An isoleucine on one strand of the target, a TIGR00725 family protein from Candidatus Nitrosarchaeum limnium, offers a binder two things: a backbone to pair with and a hydrophobic side chain to cover. The starting design is a 91-residue minibinder. All structures and effects on binding described here are computed, not measured.

Target sequence: MAWGLTRDFLNALSADGVIIVGGGSGTLSEICAAYMYKKPMVAIRNTGGAADKFIDGYVDHRKNVKIIGVDTAKDAVKKIVELITA

Starting binder: HNSYKFPFSKKSKKLLKLVKDIMIELVSYLQKNDPKGAEKEFKKVLKKYGFSESEPATLKDKDGNTWTIGFEYDEDGEPHGIAINYEDKNQ

The predicted pose of the binder on its target:
Amino acid sequence: MAWGLTRDFLNALSADGVIIVGGGSGTLSEICAAYMYKKPMVAIRNTGGAADKFIDGYVDHRKNVKIIGVDTAKDAVKKIVELITA
Amino acid sequence: HNSYKFPFSKKSKKLLKLVKDIMIELVSYLQKNDPKGAEKEFKKVLKKYGFSESEPATLKDKDGNTWTIGFEYDEDGEPHGIAINYEDKNQ
């Protein structure tokens, strides 16, 4: 039933970085997973998705990793590559 | 990694295009030389494996490092991102 969501959740845990667009509760779950393991995250603004509330901030008080907001595909790529290779 | 679902909403189609645009920009950025070449390589991968965006793309950057890039969809088939793995050529 939720195999696809489970697989996406596991991919977030194994990734070196994630670019986030749109998404609902499944995306929120993946954001939380990546956050717990301090994975670099970049989110494109104004996609009406789960990351919007956390852009340029943190999921909770622990401040594990900031979710970096960007406006374009080009900026998302530049930023996530920079974060992964730092 | 579902490849496709019935029928995409107008919002889902817009988001899918954005994810594809991000993938093209990523290939171009990592190759650092040829935006047309990067787009051609991306289209070759899609054509070789069908029109499914569920297959990860593996490519080498200009310095020889390996990048693995996968499209991500949520339970409802909504595109929600790109997962990226990086392997330094010296590791």

That isoleucine is target Ile19. The binder's third strand pairs with it through Ile82, with target Val21 through His80, and with target Asp16 and Gly17 through Ile84. Alongside, the binder's first helix lies over a hydrophobic surface that includes target Ile44, Ala73, Val77 and Val81.

## Step 1: Glu25Lys

Glu25Lys, in the binder's first helix, is predicted to impair binding greatly. The glutamate rests against target Lys74 and Val77, whereas the lysine finds no lasting partner. The binder shifts, and its Leu15 and Leu18 lose their packing. Repulsion from target Lys74 may contribute.

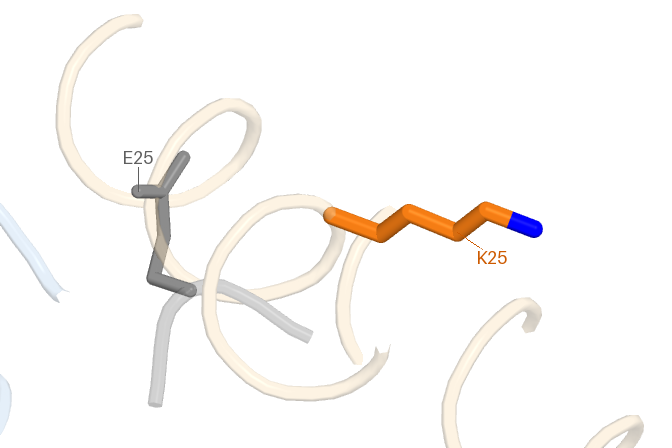
Glu25Lys, with the old binder overlaid on the new pose, the old side chain gray and the new one orange; target residues, blue in close-ups, are too distant to draw here. These views use one predicted model apiece and draw its polar contacts as dashes; the text counts only contacts that most of the models share.

## Step 2: Ile82Gln

With Ile82Gln in the third strand, the binder scores far below the starting design. The isoleucine pairs with the backbone of target Ile19, but the variant cannot be placed reliably. Glutamine has the same backbone groups, so the strand may need a hydrophobic side chain to hold it in position.

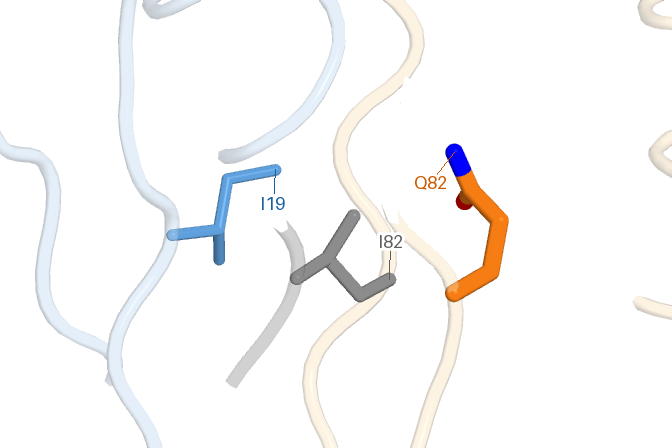
Ile82Gln beside target Ile19, with the variant overlaid on the earlier pose.

## Step 3: Leu30Phe

The helix replacement Leu30Phe gives a poorer predicted binder. Leucine touches target Val81, while phenylalanine meets target Val21 and Thr47 in a different pose. The larger ring may not fit where the leucine sits.

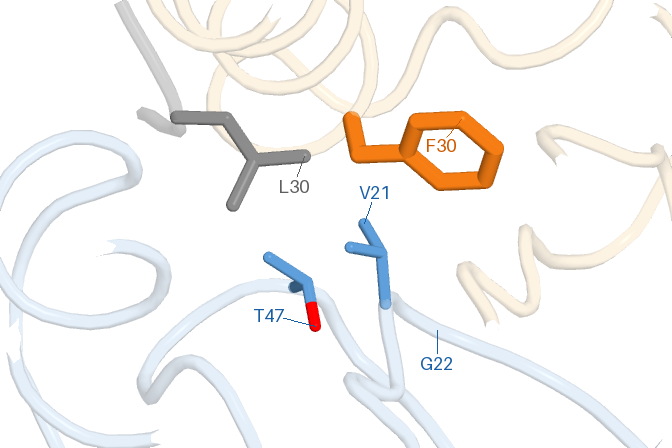
Leu30Phe with target Val21, Gly22 and Thr47, the old binder overlaid on the new pose.

## Step 4: Lys11Ile

Lys11Ile, early in the helix, scores far below the start. The lysine only grazes target Thr47 and Gly48, and isoleucine makes no persistent contact. As the pose shifts, binder Leu15 leaves target Thr47 and binder His80 loses its hydrogen bond to target Glu30, so the cost appears indirect.

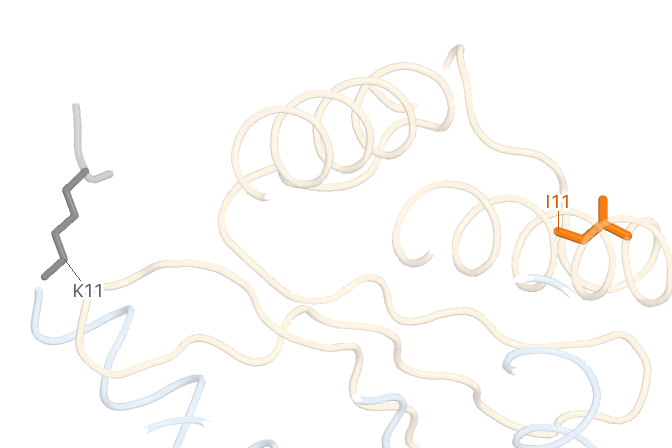
Lys11Ile, the old binder overlaid on the new pose, with no target residue near enough to draw.

## Step 5: His1Asn

His1Asn, at the binder's amino terminus, is predicted to impair binding severely. The histidine has no regular partner on the target, yet the variant has no dependable pose. The contacts do not explain this result.

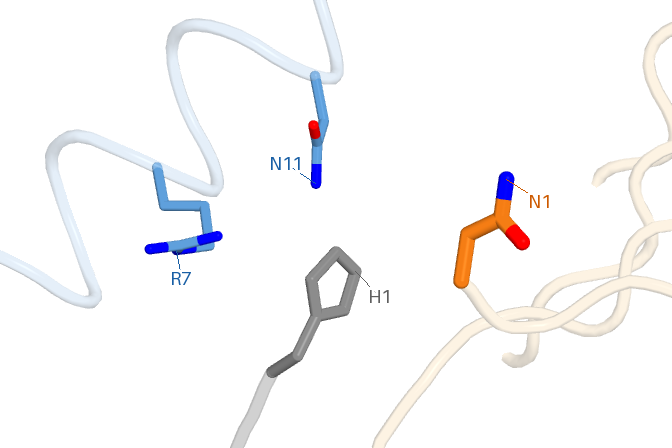
His1Asn with target Arg7 and Asn11, the variant overlaid on the earlier pose.

## Step 6: Leu26Ala and Glu72Asp

Together, Leu26Ala in the helix and Glu72Asp in the second strand make a much poorer predicted binder. The leucine covers target Val77, and the glutamate hydrogen-bonds to target Asn11 while lying near the like charges of Asp8 and Glu30. Neither shorter side chain keeps a contact, and the binder docks differently. Lost hydrophobic packing is a plausible cause, but the two effects cannot be separated.

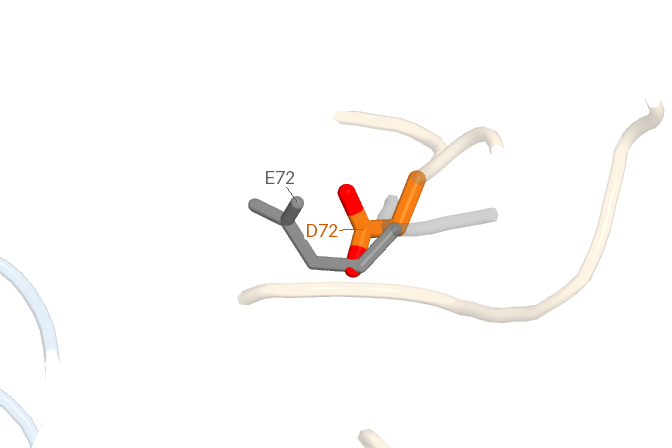
Glu72Asp, the old binder overlaid on the new pose, with no target residue in drawing range.

## Step 7: Glu25Val and Gly81Ala

The pair Glu25Val and Gly81Ala scores below the starting design. Valine gives up the glutamate's contacts with target Lys74 and Val77, as lysine does in step 1. On the third strand, alanine brushes target Ile19 to Val21 much as glycine does, adding a light touch on Val18. The pose shifts and binder Leu15 leaves target Thr47. Either replacement could be responsible.

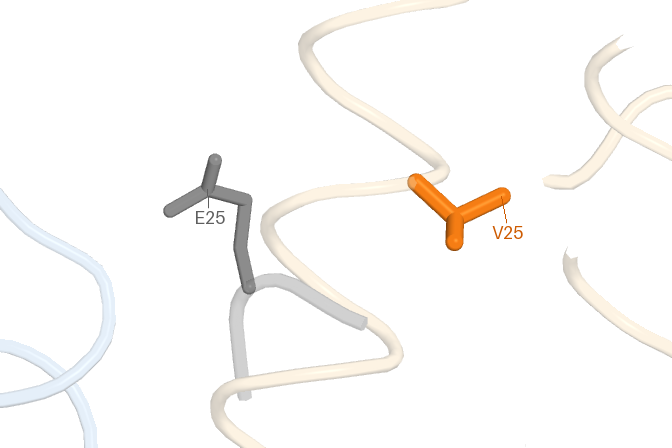
Glu25Val, the old binder overlaid on the new pose, with no target residue close enough to show.

## Step 8: Asp74Val

Asp74Val, in the loop between the second and third strands, leaves predicted binding about unchanged. Aspartate lightly touches target Asp8, Gly24 and Thr27, while valine settles against Gly26. Binder Glu72 also no longer lies close to target Asp8. These changes bring no net benefit, and the aspartate stays.

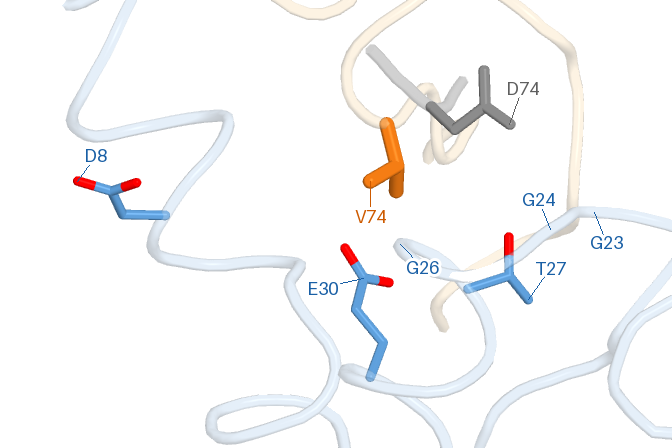
Asp74Val among target Asp8, Gly23, Gly24, Gly26, Thr27 and Glu30.

## Step 9: Asp74Glu

At the same position, Asp74Glu is predicted to impair binding. The longer side chain lies against target Gly23, Gly24 and Gly26, and hydrogen-bonds to the backbones of Gly24, Gly26 and Thr27 and to the Thr27 side chain. These gains do not explain the outcome, though burying a flexible, charged group may cost more than the bonds return. The starting design remains the best design so far.

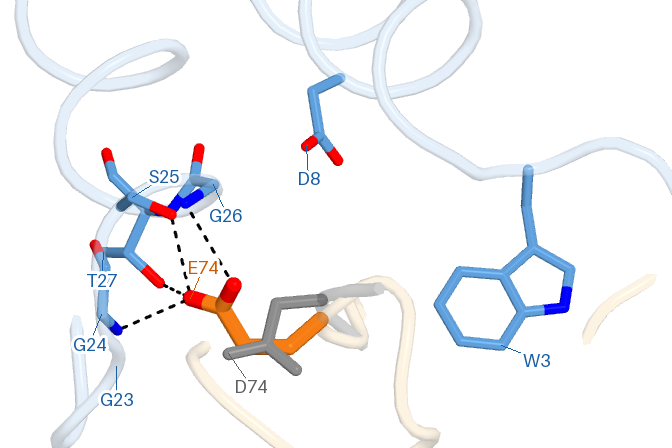
Asp74Glu with target Trp3, Asp8 and the stretch from Gly23 to Thr27.

## Step 10: Lys20Ala and Gln31Met

Two helix replacements, Lys20Ala and Gln31Met, give a better predicted binder. Neither original residue holds a contact. Alanine now just reaches target Val77, and methionine nestles against target Ile44, Thr72 and Ala73.

The pose shifts so that different helix residues meet the target. Binder Leu15 and Leu18 let go, while Leu16, Met23 and Ile24 engage target Val81, Val77 and Ala73, respectively. A more hydrophobic helix probably suits this surface, though neither replacement is tested alone. Both are carried forward in the best design so far.

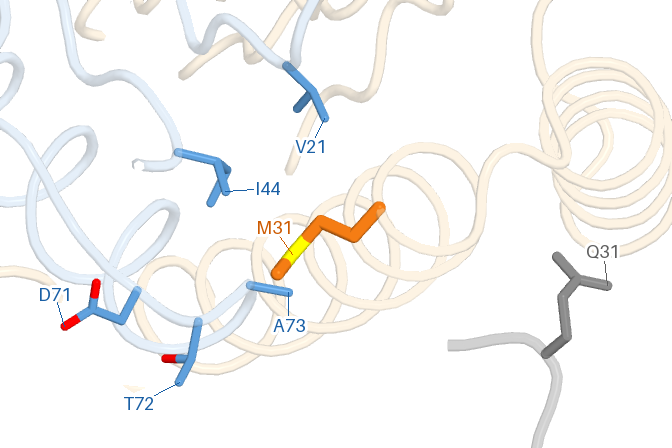
Gln31Met with target Val21, Ile44, Asp71, Thr72 and Ala73, the old binder overlaid on the new pose.

## Step 11: Tyr73Phe and Asp76Lys

Adding Tyr73Phe in the second strand and Asp76Lys in the following loop is predicted to impair binding greatly. Phenylalanine keeps the tyrosine's contact with target Arg7 but not its backbone hydrogen bond to Asp8. Binder position 76 has no stable partner either way. Between them, binder Asp74 loses the hydrogen bonds it now makes to the backbones of target Gly24 and Gly26. The missing hydroxyl or the reversed charge may unsettle the loop.

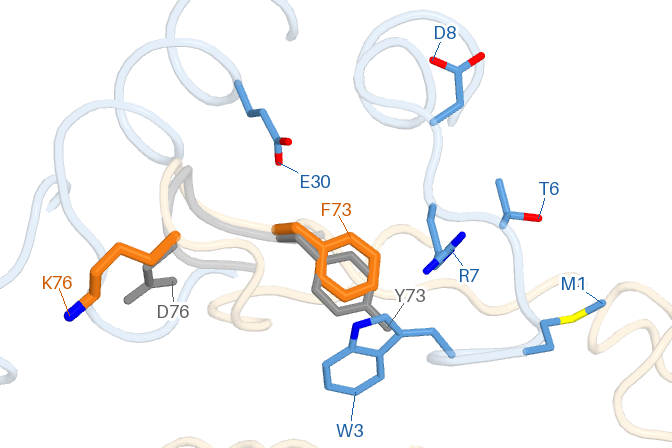
Tyr73Phe and Asp76Lys with target Met1, Trp3, Thr6, Arg7, Asp8 and Glu30.

## Step 12: Met31Tyr

Met31Tyr scores below the best design so far. Tyrosine keeps none of the methionine's packing against target Ile44, Thr72 and Ala73. The helix reverts toward its starting contacts, with binder Leu18 and Ile22 engaging as Leu16, Met23 and Ile24 lose hold. The ring is probably too bulky for this spot.

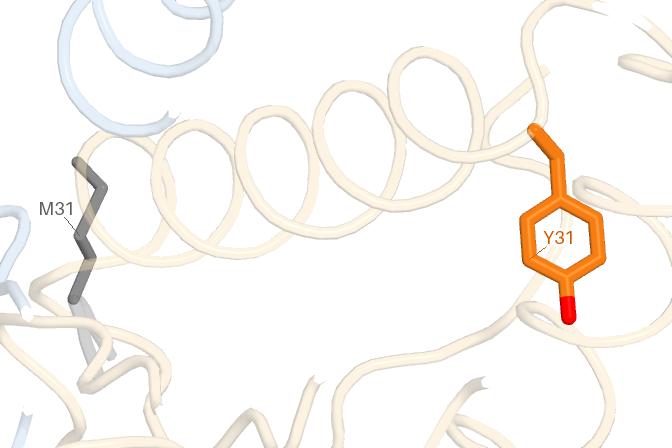
Met31Tyr, the old binder overlaid on the new pose, with no target residue near enough to draw.

## Step 13: Tyr73Gly

Tyr73Gly makes a much poorer predicted binder. Packing against target Arg7 and the backbone hydrogen bond to Asp8 give way to faint touches on target Arg7, Gly26 and Glu30. Binder Asp74 again loses its bonds to target Gly24 and Gly26, suggesting that the tyrosine helps position the neighboring loop.

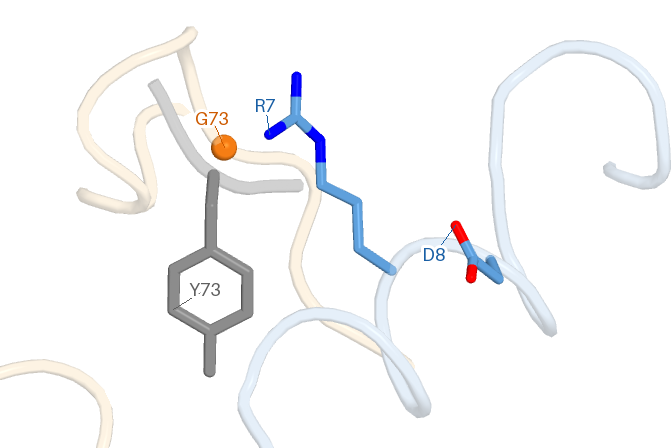
Tyr73Gly beside target Arg7 and Asp8.

## Step 14: Lys5Phe and Met23Phe

With Lys5Phe in the amino-terminal loop and Met23Phe in the helix, the binder scores far below the best design so far. Position 5, previously unengaged, reaches target Val18, Ile20 and Glu30. Position 23 spreads from target Val77 onto a patch including Ile19, Val21 and Ile44. These contacts belong to a different pose, which presumably sacrifices more than the rings supply.

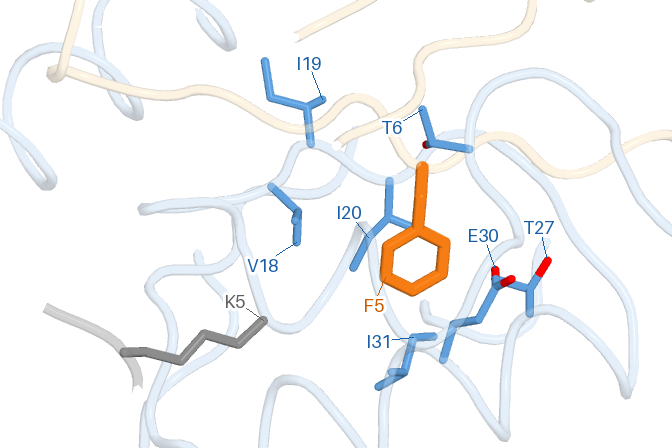
Lys5Phe with target residues including Val18, Ile20 and Glu30, the old binder overlaid on the new pose.

## Step 15: Leu16Glu and Gly77Ser

Combining Leu16Glu in the helix with Gly77Ser in a loop is predicted to impair binding sharply. Glutamate abandons the leucine's contact with target Val81, while position 77 has no lasting contact before or after. The helix slips toward its starting arrangement, and binder Met23 and Ile24 lose their packing. A charge facing a hydrophobic valine is the likelier cause, although serine may also alter the loop.

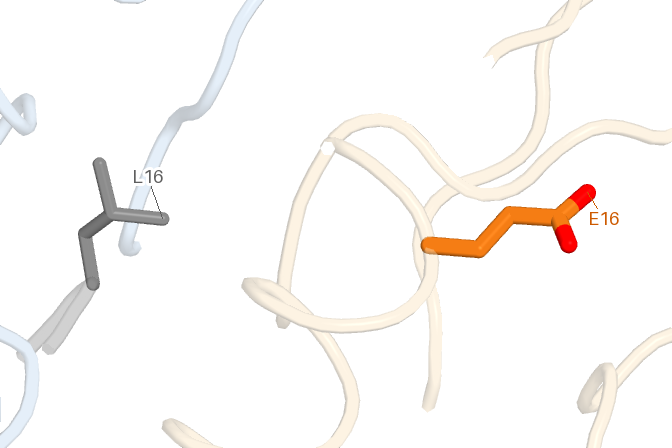
Leu16Glu, the old binder overlaid on the new pose, with no target residue in drawing range.

## Step 16: Met31Ile

Met31Ile scores about level with the best design so far. Isoleucine retains target Ile44 and Ala73 but not Thr72, and binder Glu72 stops pressing against target Glu30. The site seems to accept either aliphatic side chain, and methionine is kept.

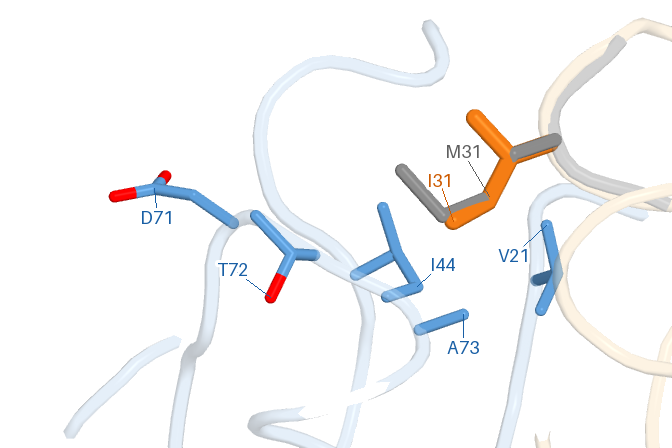
Met31Ile with target Val21, Ile44, Asp71, Thr72 and Ala73.

## Step 17: Glu72Gly

Glu72Gly, in the second strand, is predicted to improve binding. The glutamate lies against target Glu30, bringing negative charges together, whereas glycine merely grazes target Trp3. Binder Asp74 gains a hydrogen bond to target Thr27, and binder Ile84 gains packing against target Val18. Relief of repulsion or crowding probably lets the binder seat more closely. This replacement joins the best design so far.

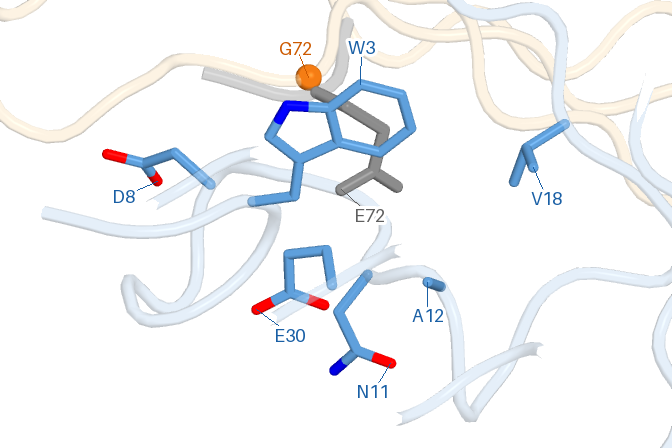
Glu72Gly with target Trp3, Asp8, Asn11, Ala12, Val18 and Glu30.

## Step 18: Thr68Tyr

On the same strand, Thr68Tyr yields a poorer predicted binder. Threonine sits against target Leu10, but tyrosine finds no steady partner, and binder Ile84 loses target Val18. There may be too little room for a ring beside the leucine.

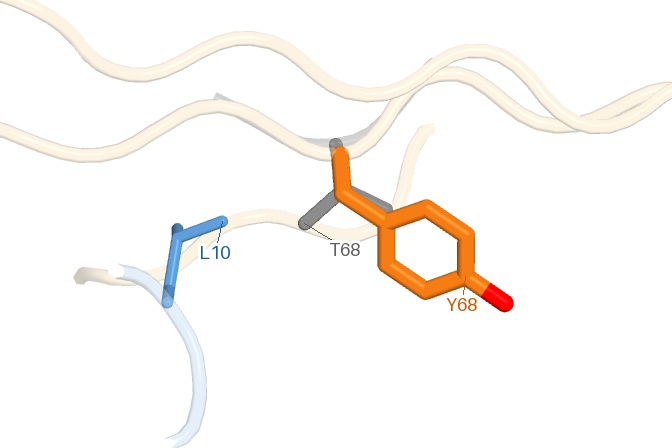
Thr68Tyr beside target Leu10.

## Step 19: Asn85Met

Asn85Met, in the third strand, scores below the best design so far. Asparagine hydrogen-bonds to the backbone of target Ser14 and touches Ala15, while methionine only leans on Ser14. Binder His80 also loses its bond to the backbone of target Gly23, and binder Ile84 leaves target Val18. Nonpolar contact seems a poor substitute for the amide's hydrogen bond.

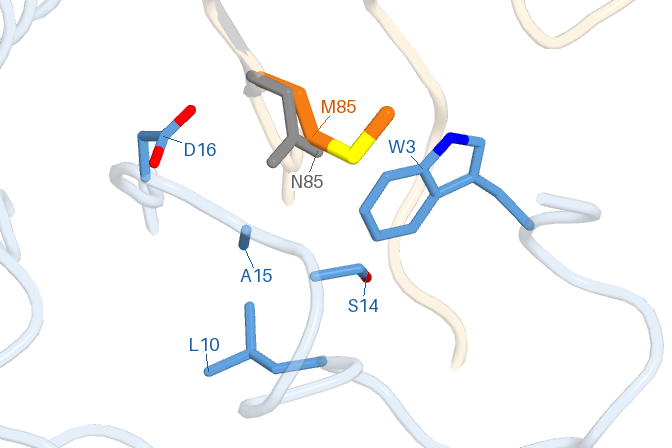
Asn85Met with target Trp3, Leu10, Ser14, Ala15 and Asp16.

## The resulting design

The best design overall carries Lys20Ala, Gln31Met and Glu72Gly, and is a far better predicted binder than the start.

Final binder: HNSYKFPFSKKSKKLLKLVADIMIELVSYLMKNDPKGAEKEFKKVLKKYGFSESEPATLKDKDGNTWTIGFGYDEDGEPHGIAINYEDKNQ

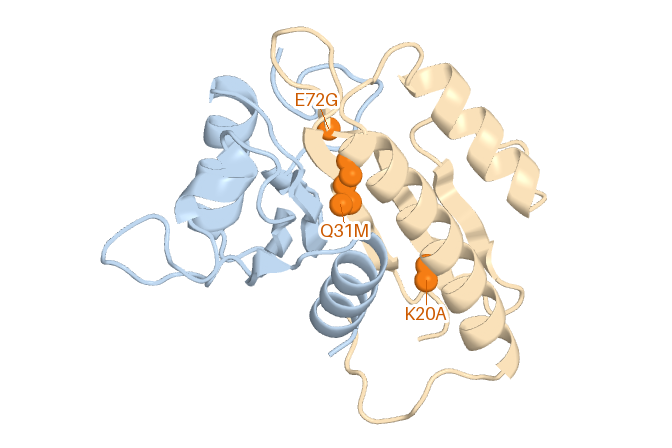
The whole final complex, with the target pale blue, the binder pale orange and the side chains that differ from the start as orange spheres.

The predictions favor a binder that pairs a strand with the target and lays a hydrophobic helix beside it. Binder His80, Ile82 and Ile84 supply the backbone pairing along target Asp16 to Val21, with isoleucine preferred to glutamine at 82 and a hydrogen-bonding asparagine preferred to methionine at 85. On the helix, the aliphatic side chains of Leu16, Met23, Ile24, Val27, Leu30 and Met31 cover target Ile19, Val21, Ile44, Ala73, Val77 and Val81. Isoleucine serves about as well at 31, and binder Trp67 extends the cover to target Thr85.

Around the target's glycine-rich loop and amino terminus, the favored arrangement keeps binder Tyr73, whose backbone finally pairs with target Trp3, followed by Asp74 and Glu75, which hydrogen-bond along target Gly24 to Thr27. Compact residues suit the binder's second strand at 68, where threonine meets target Leu10, and at 72, where glycine replaces an acid facing target Glu30.

The predictions disfavor that like-charge pairing, the loss of binder Tyr73, and the aromatic replacements tried at binder positions 30, 31 and 68. Evidence from paired replacements also cautions against a charge at 16 or a ring at 23. Added contacts alone are a poor guide: the predictions favor side chains that let the helix, strand and loop engage the target together.